Substitutions in an antibody Fv against an Aureobasidium cupin protein

The binder covered a patch of β-strands rich in aromatic residues, a neighboring loop and a basic stretch of helix on the target, a cupin 2 conserved barrel domain-containing protein from Aureobasidium (possibly a single domain of it). Nothing described here was made or assayed, and all structures and binding effects are predictions.

Target sequence: MAPKSRKEAEAEVRGWGFSHVFTWTDRPNAHYPPHTHAGVTTHLVLKGSLTLTYPDDPDPRKEQCHVGDRFDVDANKCHEVWIGPEGCTYVIGE

Starting Fv: VH: EVQLVESGGGLVQPGGSLRLSCAASGFTFDQGNVHWVRQAPGKGLEWVAVVYLTSGDTNYADSVKGRFTISADTSKNTAYLQMNSLRAEDTAVYYCSREEKRYAFAMAYWGQGTLVTVSS VL: DIQMTQSPSSLSASVGDRVTITCRASQDIDDDLAWYQQKPGKAPKLLIYSADDLYSGVPSRFSGSRSGTDFTLTISSLQPEDFATYYCQQFDPDRDFGTFGQGTKVEIK

Co-folded model of the target and the binder:
């Protein structure tokens, strides 16, 4: 699928019902240690990749997300993220 | 209140060294990007360097590459600019600034600057 | 590297005038451009991010727009406190830093 512009992707995420929508780019191999958010968040990958895990799950697995993948994180769900070797640009909705 | 405070500026001779500090308060240097931007007297803004807080990566303007080193110490909530082999053209006010996620592609937070004068 | 060409380098205008300042990027930078205001002796302040989004607390008389690689800052009705120098800054989505335009000094008649 051809890449969407940032503004087009942000409009898509707003259309999913999120009121605060912004785009961020991380450098290769950036790391977000286990953390939570008070509300539901959505993520739409525009470029590159990331790996997500839920360390508090009974049998935690690592999930890779690539361009076009969406993942949502439930309110107060502990999650951890590693940015892929090519970096990652993604839209966040909260 | 979110604040950035630069320090360490002063008068130095050509070829000398100086270390600038950027202390943050009201937020934690744990993600996002920290930049140094300088402004020579009567001139425009010039980007100098960046450190990516979540990866430790750095980058530099060609004019300072090999002479300046940016770093961050998250335990002290402080970023640094080590400036070596200083030249007269490095004379400027040095600002530290922060790029954070909600205002991507912009430097929403700036310090008040610290003056570096390189003169014989 | 991406070059930013900002124009004009200076202008004089009366209170109430509509003022436009432009920046042209040497290549496509998507919407990854910011506008700043700087008053003498002070640090820059963010006005516009992502080409056309107004930063919190900035008066609504300021607006940004994009047409291809041309970006415009508009002050719809110039006020005495708008005397300042204005800078654009680009961010390349594939690079980790930005380049500033050379600045536009706005003088109030």
């Amino acid at each position: 699928m051809a890449p969407k512009s940032r503004k087009e992707a942000e409009a898509e995420v707003r259309g999913w019902g999120f009121s605060h929508v912004f785009t961020w780019t991380d450098r290769p191999n950036a790391h977000y240690p286990p953390h939570t958010h008070a509300g539901v968040t959505t993520h739409l990958v525009l470029k590159g990749s990331l790996t997500l895990t839920y360390p508090d799950d009974p049998d935690p697995r690592k999930e890779q997300c690539h361009v076009g993948d969406r993942f949502d994180v439930d309110a107060n769900k502990c999650h951890e993220v590693w940015i892929g070797p090519e970096g990652c640009t993604y839209v966040i909705g909260e | 209140e979110v604040q950035l405070v630069e320090s360490g500026g002063g008068l130095v001779q050509p070829g000398g060294s100086l270390r600038l500090s950027c202390a943050a308060s009201g937020f934690t240097f744990d993600q996002g990007n920290v930049h140094w931007v300088r402004q020579a007297p009567g001139k425009g803004l010039e980007w100098v360097a960046v450190v990516y807080l979540t990866s430790g990566d750095t980058n530099y303007a060609d004019s300072v590459k090999g002479r300046f080193t940016i770093s961050a110490d998250t335990s002290k909530n402080t970023a640094y600019l080590q400036m070596n082999s200083l030249r007269a053209e490095d004379t400027a006010v040095y600002y530290c600034s922060r790029e954070e996620k909600r205002y991507a592609f912009a430097m929403a937070y700036w310090g008040q600057g610290t003056l570096v004068t390189v003169s014989s | 590297d991406i070059q930013m060409t900002q124009s004009p380098s200076s202008l004089s205008a009366s209170v109430g005038d509509r003022v436009t300042i432009t920046c042209r990027a040497s290549q496509d930078i998507d919407d990854d451009l910011a506008w700043y205001q700087q008053k003498p002796g002070k640090a820059p302040k963010l006005l516009i991010y992502s080409a056309d989004d107004l930063y919190s607390g900035v008066p609504s008389r300021f607006s940004g727009s994009r047409s291809g690689t041309d970006f415009t800052l508009t002050i719809s009705s110039l006020q005495p406190e708008d005397f300042a120098t204005y800078y654009c800054q680009q961010f390349d989505p594939d690079r980790d830093f930005g380049t500033f335009g050379q600045g536009t000094k706005v003088e109030i008649k």

The prefixes H: and L: mark the binder's heavy and light chains, each numbered sequentially, and unprefixed residues belong to the target. Each mutant was made from, and compared with, the best design so far, called the working design.

Mutant 1. With aspartate in place of H:Gln31 (CDR-H1) and arginine in place of H:Ser55 (CDR-H2), computed binding went down sharply. The original residues had rested against Tyr32 and Ala30, respectively. The mutant could not be placed reliably on the target, so neither new charge could be singled out.

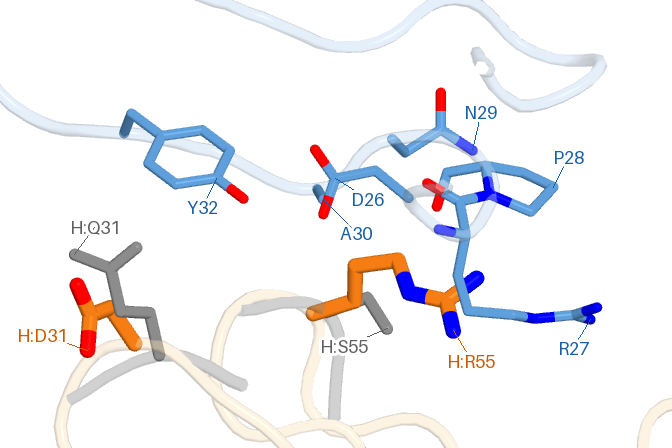
Aspartate in place of H:Gln31 and arginine in place of H:Ser55, overlaid on the earlier pose near Arg27, Ala30 and Tyr32, with old side chains gray, new ones orange and target residues blue. Only one of the repeated predictions is pictured each time, with dashes for its possible hydrogen bonds; a bond that most other predictions lack is treated as absent in the text.

Mutant 2. Proline in place of H:Ala104 (CDR-H3), together with asparagine in place of L:Asp53 (CDR-L2), gave higher predicted affinity. Alanine had only grazed Thr23 and Trp24, whereas the proline ring lay against Phe22 and Trp24, a plausible nonpolar fit. L:Asn53 gave up a salt bridge to Lys7, while L:Asp30 gained one to Arg6. The pair was carried forward, with their separate contributions unresolved.

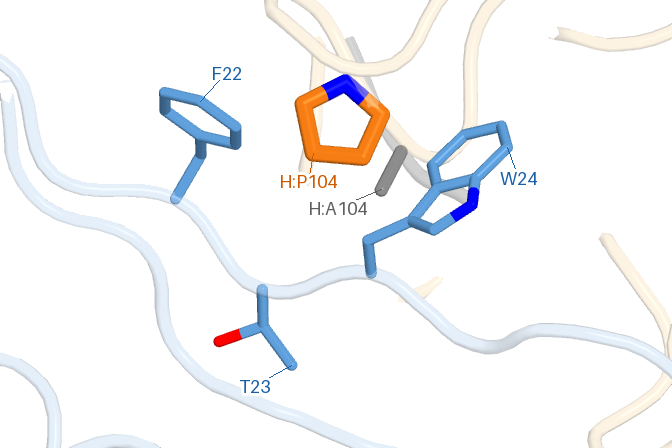
Proline in place of H:Ala104, with Phe22, Thr23 and Trp24.

Mutant 3. Phenylalanine in place of H:Tyr52 (CDR-H2), aspartate in place of H:Ser55 and tyrosine in place of H:Lys101 (CDR-H3) made predicted affinity much lower. No dependable pose emerged. H:Tyr52 had contacted Arg27, and the lysine had lain against Trp24 and Tyr90 while hydrogen-bonding to Tyr32 and Tyr90. A rigid ring might not reproduce that arrangement, although the other substitutions could also have been responsible.

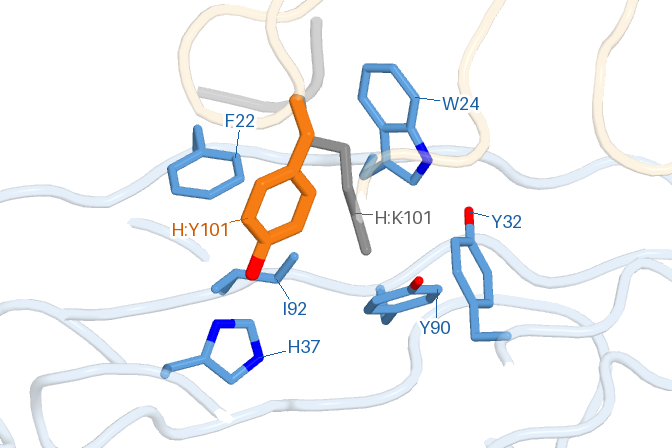
Tyrosine in place of H:Lys101, with Phe22, Trp24, Tyr32 and Tyr90.

Mutant 4. The Fv with tyrosine in place of H:Phe105 (CDR-H3) was predicted to bind more tightly, and became the working design. Phenylalanine had leaned on Arg6, but tyrosine only brushed Arg6, Thr23 and Thr25. Elsewhere, H:Arg102 gained contact with His20 and L:Asp30 loosened from Arg6. These contacts did not clearly explain the gain.

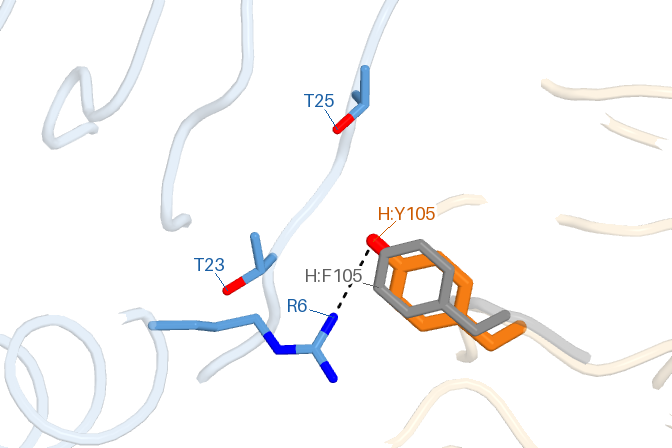
Tyrosine in place of H:Phe105, with Arg6, Thr23 and Thr25.

Mutant 5. Tryptophan in place of H:Asn33 (CDR-H1) sent computed binding far down. The indole kept asparagine's contact with Trp24 and also reached Arg27. However, H:Thr54 lost its backbone-to-backbone hydrogen bond with His31, H:Ser55 left Ala30, and H:Glu99 left Trp24. The added bulk probably pushed these neighbors off the target.

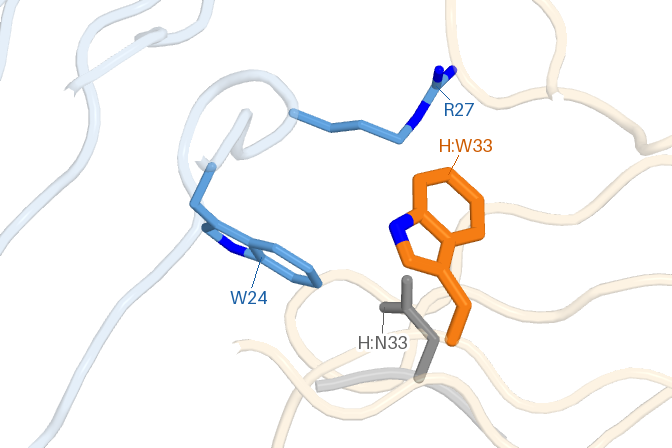
Tryptophan in place of H:Asn33, with Trp24 and Arg27.

Mutant 6. Predicted affinity was much lower with threonine in place of H:Tyr52, asparagine in place of H:Glu99 (CDR-H3) and phenylalanine in place of L:Asp96 (CDR-L3). The heavy-chain positions lost Arg27 and Trp24, respectively, and L:96 made no lasting contact before or after. The binder shifted, breaking the hold of H:Thr54 on His31 and Tyr32. New hydrogen bonds from H:Tyr105 to Glu10 and the Thr23 backbone apparently did not compensate.

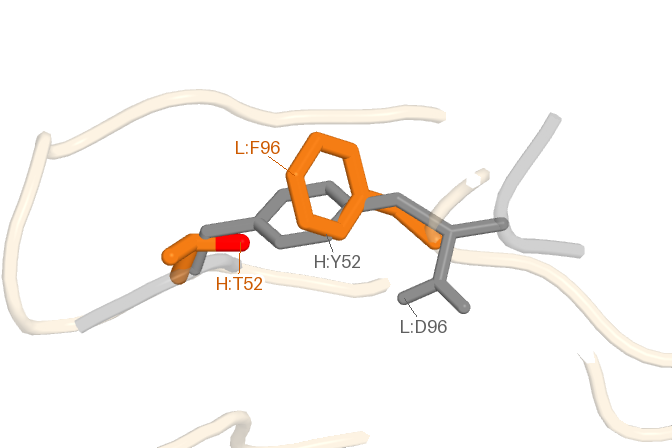
Threonine in place of H:Tyr52 and phenylalanine in place of L:Asp96, with the old binder overlaid on the new pose and no target residue near enough to draw.

Mutant 7. Carrying threonine in place of H:Asp57 (CDR-H2) and tryptophan in place of H:Arg102 (CDR-H3), this mutant was predicted to bind far more weakly. Aspartate had formed a salt bridge with Arg27, and arginine had paired with Glu94 while lying along His20 and Phe22. Neither replacement could supply the matching charge, which may explain why the pose moved. Threonine ended up against Tyr32, and tryptophan merely skimmed Arg14.

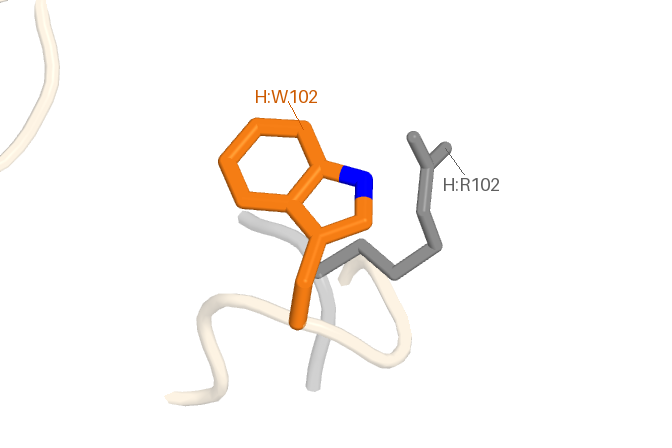
Tryptophan in place of H:Arg102, with the old binder overlaid on the new pose and no target residue near enough to draw.

Mutant 8. Computed binding went down with serine in place of H:Pro104. Serine hydrogen-bonded to the Thr23 backbone but gave up proline's contact with Phe22 and Trp24. This aromatic surface therefore seemed to prefer a nonpolar ring, and proline may also have stiffened the loop.

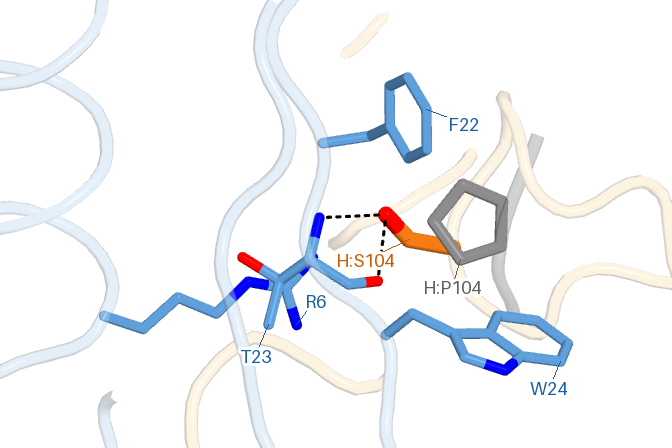
Serine in place of H:Pro104, with Arg6, Phe22, Thr23 and Trp24.

Mutant 9. Leucine in place of H:Gln31, tryptophan in place of H:Gly32 (CDR-H1) and tryptophan in place of H:Glu99 left predicted affinity far lower. H:Leu31 and H:Trp99 both met Trp24, but H:Trp32 found no stable partner. H:Tyr52 lost Arg27, and H:Thr54 lost His31 and Tyr32, suggesting that the combined bulk had displaced CDR-H2.

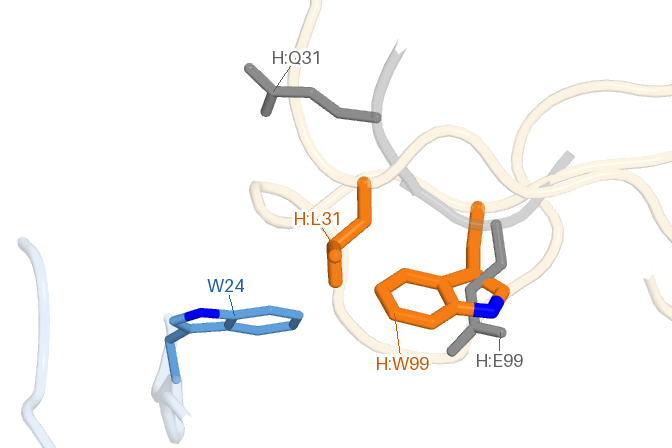
Leucine in place of H:Gln31 and tryptophan in place of H:Glu99, near Trp24, with the old binder overlaid on the new pose.

Mutant 10. Glutamine in place of L:Asp30 (CDR-L1) left computed binding essentially unchanged. Both residues made only glancing contact with Arg6, so this peripheral charge appeared to matter little. The aspartate was retained.

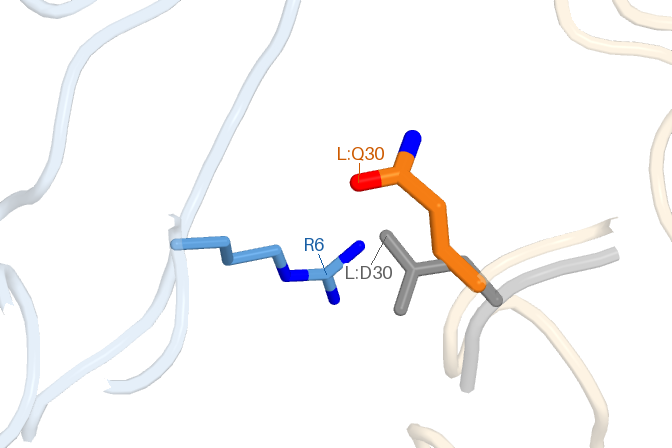
Glutamine in place of L:Asp30, with Arg6.

Mutant 11. With glycine in place of H:Gln31, computed binding went up. Glutamine had pressed against Tyr32, whereas glycine hardly reached Tyr32 or Trp24. H:Thr54 gained contact with Ala30, although H:Lys101 eased away from the Tyr32 ring. Removing the side chain may have let the neighboring loop settle closer, and the glycine was kept.

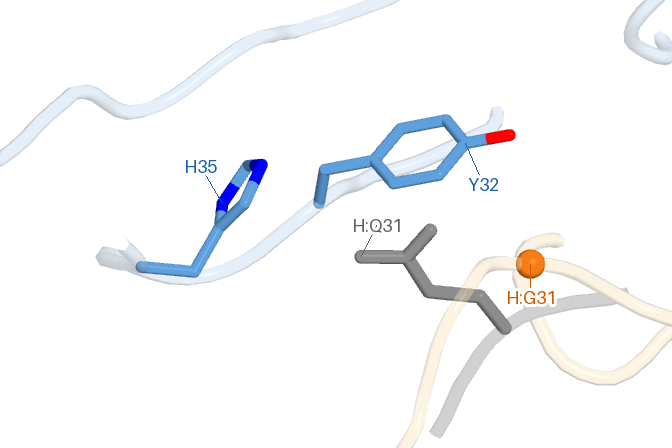
Glycine in place of H:Gln31, with Tyr32 and His35.

Mutant 12. Methionine in place of H:Gly32, combined with leucine in place of L:Tyr49 (framework), was predicted to make binding much weaker. The original residues had lightly touched Trp24 and His20, respectively, and neither replacement held a contact. H:Tyr103 also lost His20, while H:Lys101 gained Ile92. These modest changes did not readily account for so large a drop.

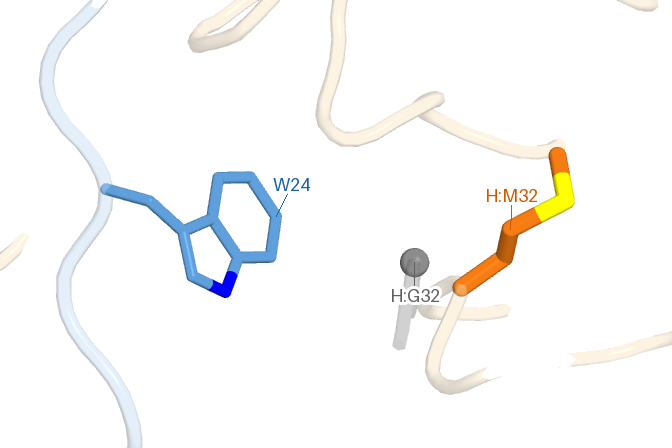
Methionine in place of H:Gly32, with Trp24.

Mutant 13. Predicted affinity was higher with serine in place of H:Tyr52, glycine in place of H:Tyr105 and phenylalanine in place of L:Asp96, and all were carried forward. Serine largely withdrew from Arg27, while L:Phe96 and H:Asp57 closed against it. Glycine gave up the packing and hydrogen bond that H:Tyr105 had by then made with Arg6, but H:Thr54 drew closer to His31 and H:Lys101 regained the Tyr32 ring. Phenylalanine may have replaced tyrosine as an aromatic partner for Arg27. It had made no such contact in mutant 6, so its role seemed to depend on the accompanying substitutions.

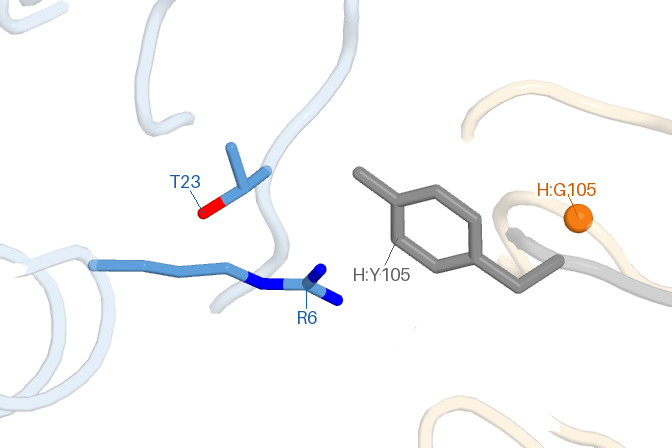
Glycine in place of H:Tyr105, with Arg6 and Thr23.

Mutant 14. Asparagine in place of H:Glu99, this time alone, lowered predicted affinity. It still lay against Trp24, but H:Arg102 no longer nestled against Glu94, and L:Ser50 lost a hydrogen bond to Arg6. Glutamate's length or charge may have helped to position CDR-H3.

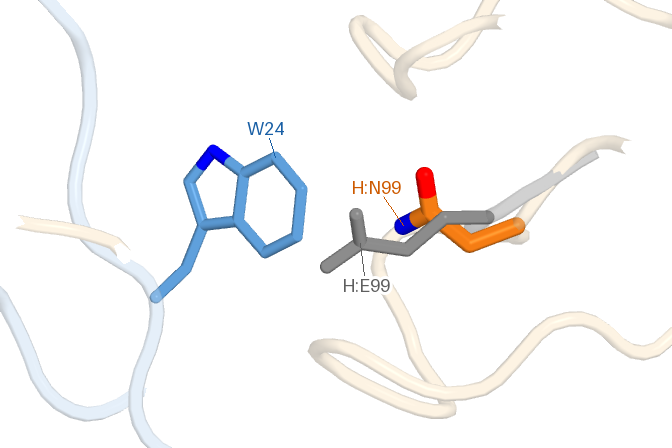
Asparagine in place of H:Glu99, with Trp24.

Mutant 15. Computed binding went down steeply with glutamate in place of L:Phe96. Glutamate stayed against Arg27 and even added a salt bridge. Because Arg27 already had an acidic partner in H:Asp57, a flat ring capable of a cation–π interaction probably served it better than another carboxylate, which is costly to strip of water.

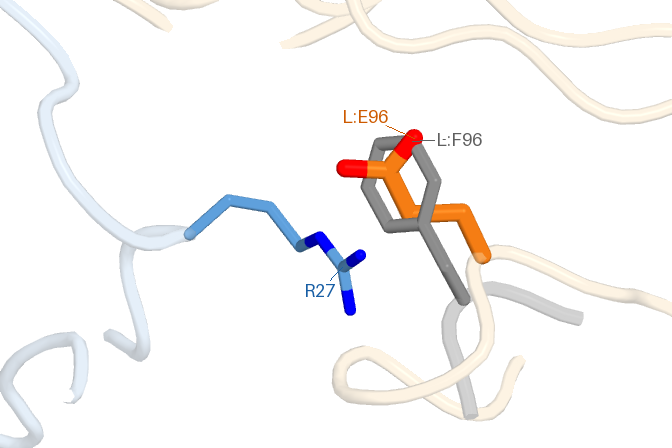
Glutamate in place of L:Phe96, with Arg27.

Mutant 16. The Fv with glycine in place of L:Ser50 (CDR-L2) was predicted to bind much more weakly. Serine had hydrogen-bonded to Arg6, and the mutant had no reliable pose. Loss of the hydroxyl or a more flexible loop could have been the cause.

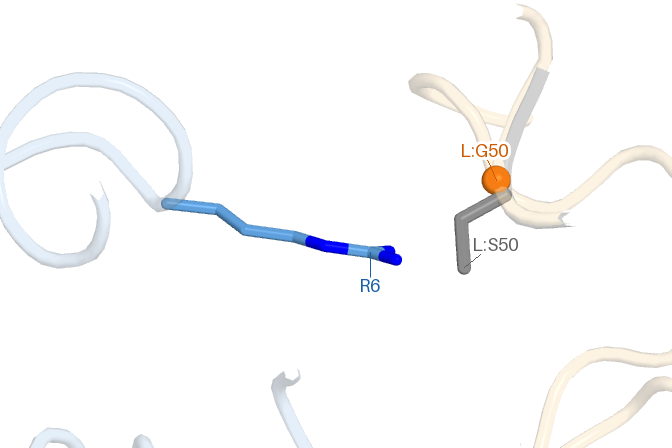
Glycine in place of L:Ser50, overlaid on the earlier pose beside Arg6.

The best design overall was mutant 13, which had a confidently modelled interface and far higher predicted affinity than the starting Fv. It differed from the start by H:Gly31, H:Ser52, H:Pro104, H:Gly105, L:Asn53 and L:Phe96.

Final Fv: VH: EVQLVESGGGLVQPGGSLRLSCAASGFTFDGGNVHWVRQAPGKGLEWVAVVSLTSGDTNYADSVKGRFTISADTSKNTAYLQMNSLRAEDTAVYYCSREEKRYPGAMAYWGQGTLVTVSS VL: DIQMTQSPSSLSASVGDRVTITCRASQDIDDDLAWYQQKPGKAPKLLIYSADNLYSGVPSRFSGSRSGTDFTLTISSLQPEDFATYYCQQFDPDRFFGTFGQGTKVEIK

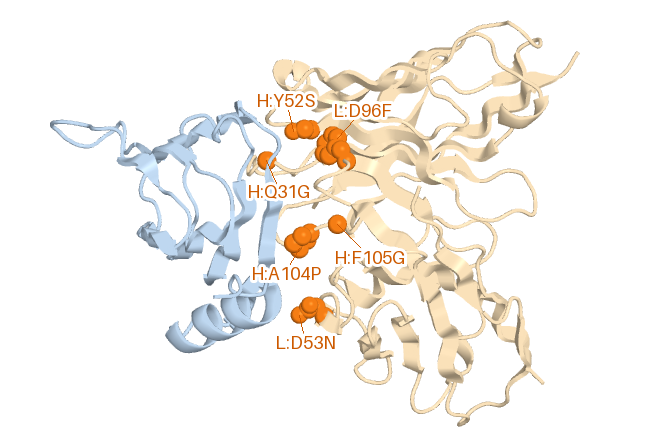
The final complex, with the target pale blue, the binder pale orange and side chains that differ from the start as orange spheres.

On the target's aromatic strands, the predictions favored a CDR-H3 with proline at H:104 against Phe22 and Trp24, and glutamate at H:99 beside Trp24. The long, basic H:Lys101 reached Tyr32 and Tyr90, and H:Arg102 paired with Glu94, although both were replaced only alongside other residues. Arg27 was best served by an aromatic ring at L:96, with the acidic H:Asp57 also in contact. On the basic helix, the predictions favored serine at L:50, accompanied by salt bridges from L:Asp32 to Arg6 and from L:Asp31 and L:Asp52 to Lys7. The charges at L:30 and L:53 appeared dispensable.

The predictions also favored glycine at H:31 and, in combination with L:Phe96, small residues at H:52 and H:105. They disfavored bulk at H:33 and probably H:32, and several large predicted losses coincided with breaking the backbone hydrogen bond between H:Thr54 and His31. Trading the ring at H:104 or L:96 for a hydrogen bond or salt bridge was likewise a change to avoid.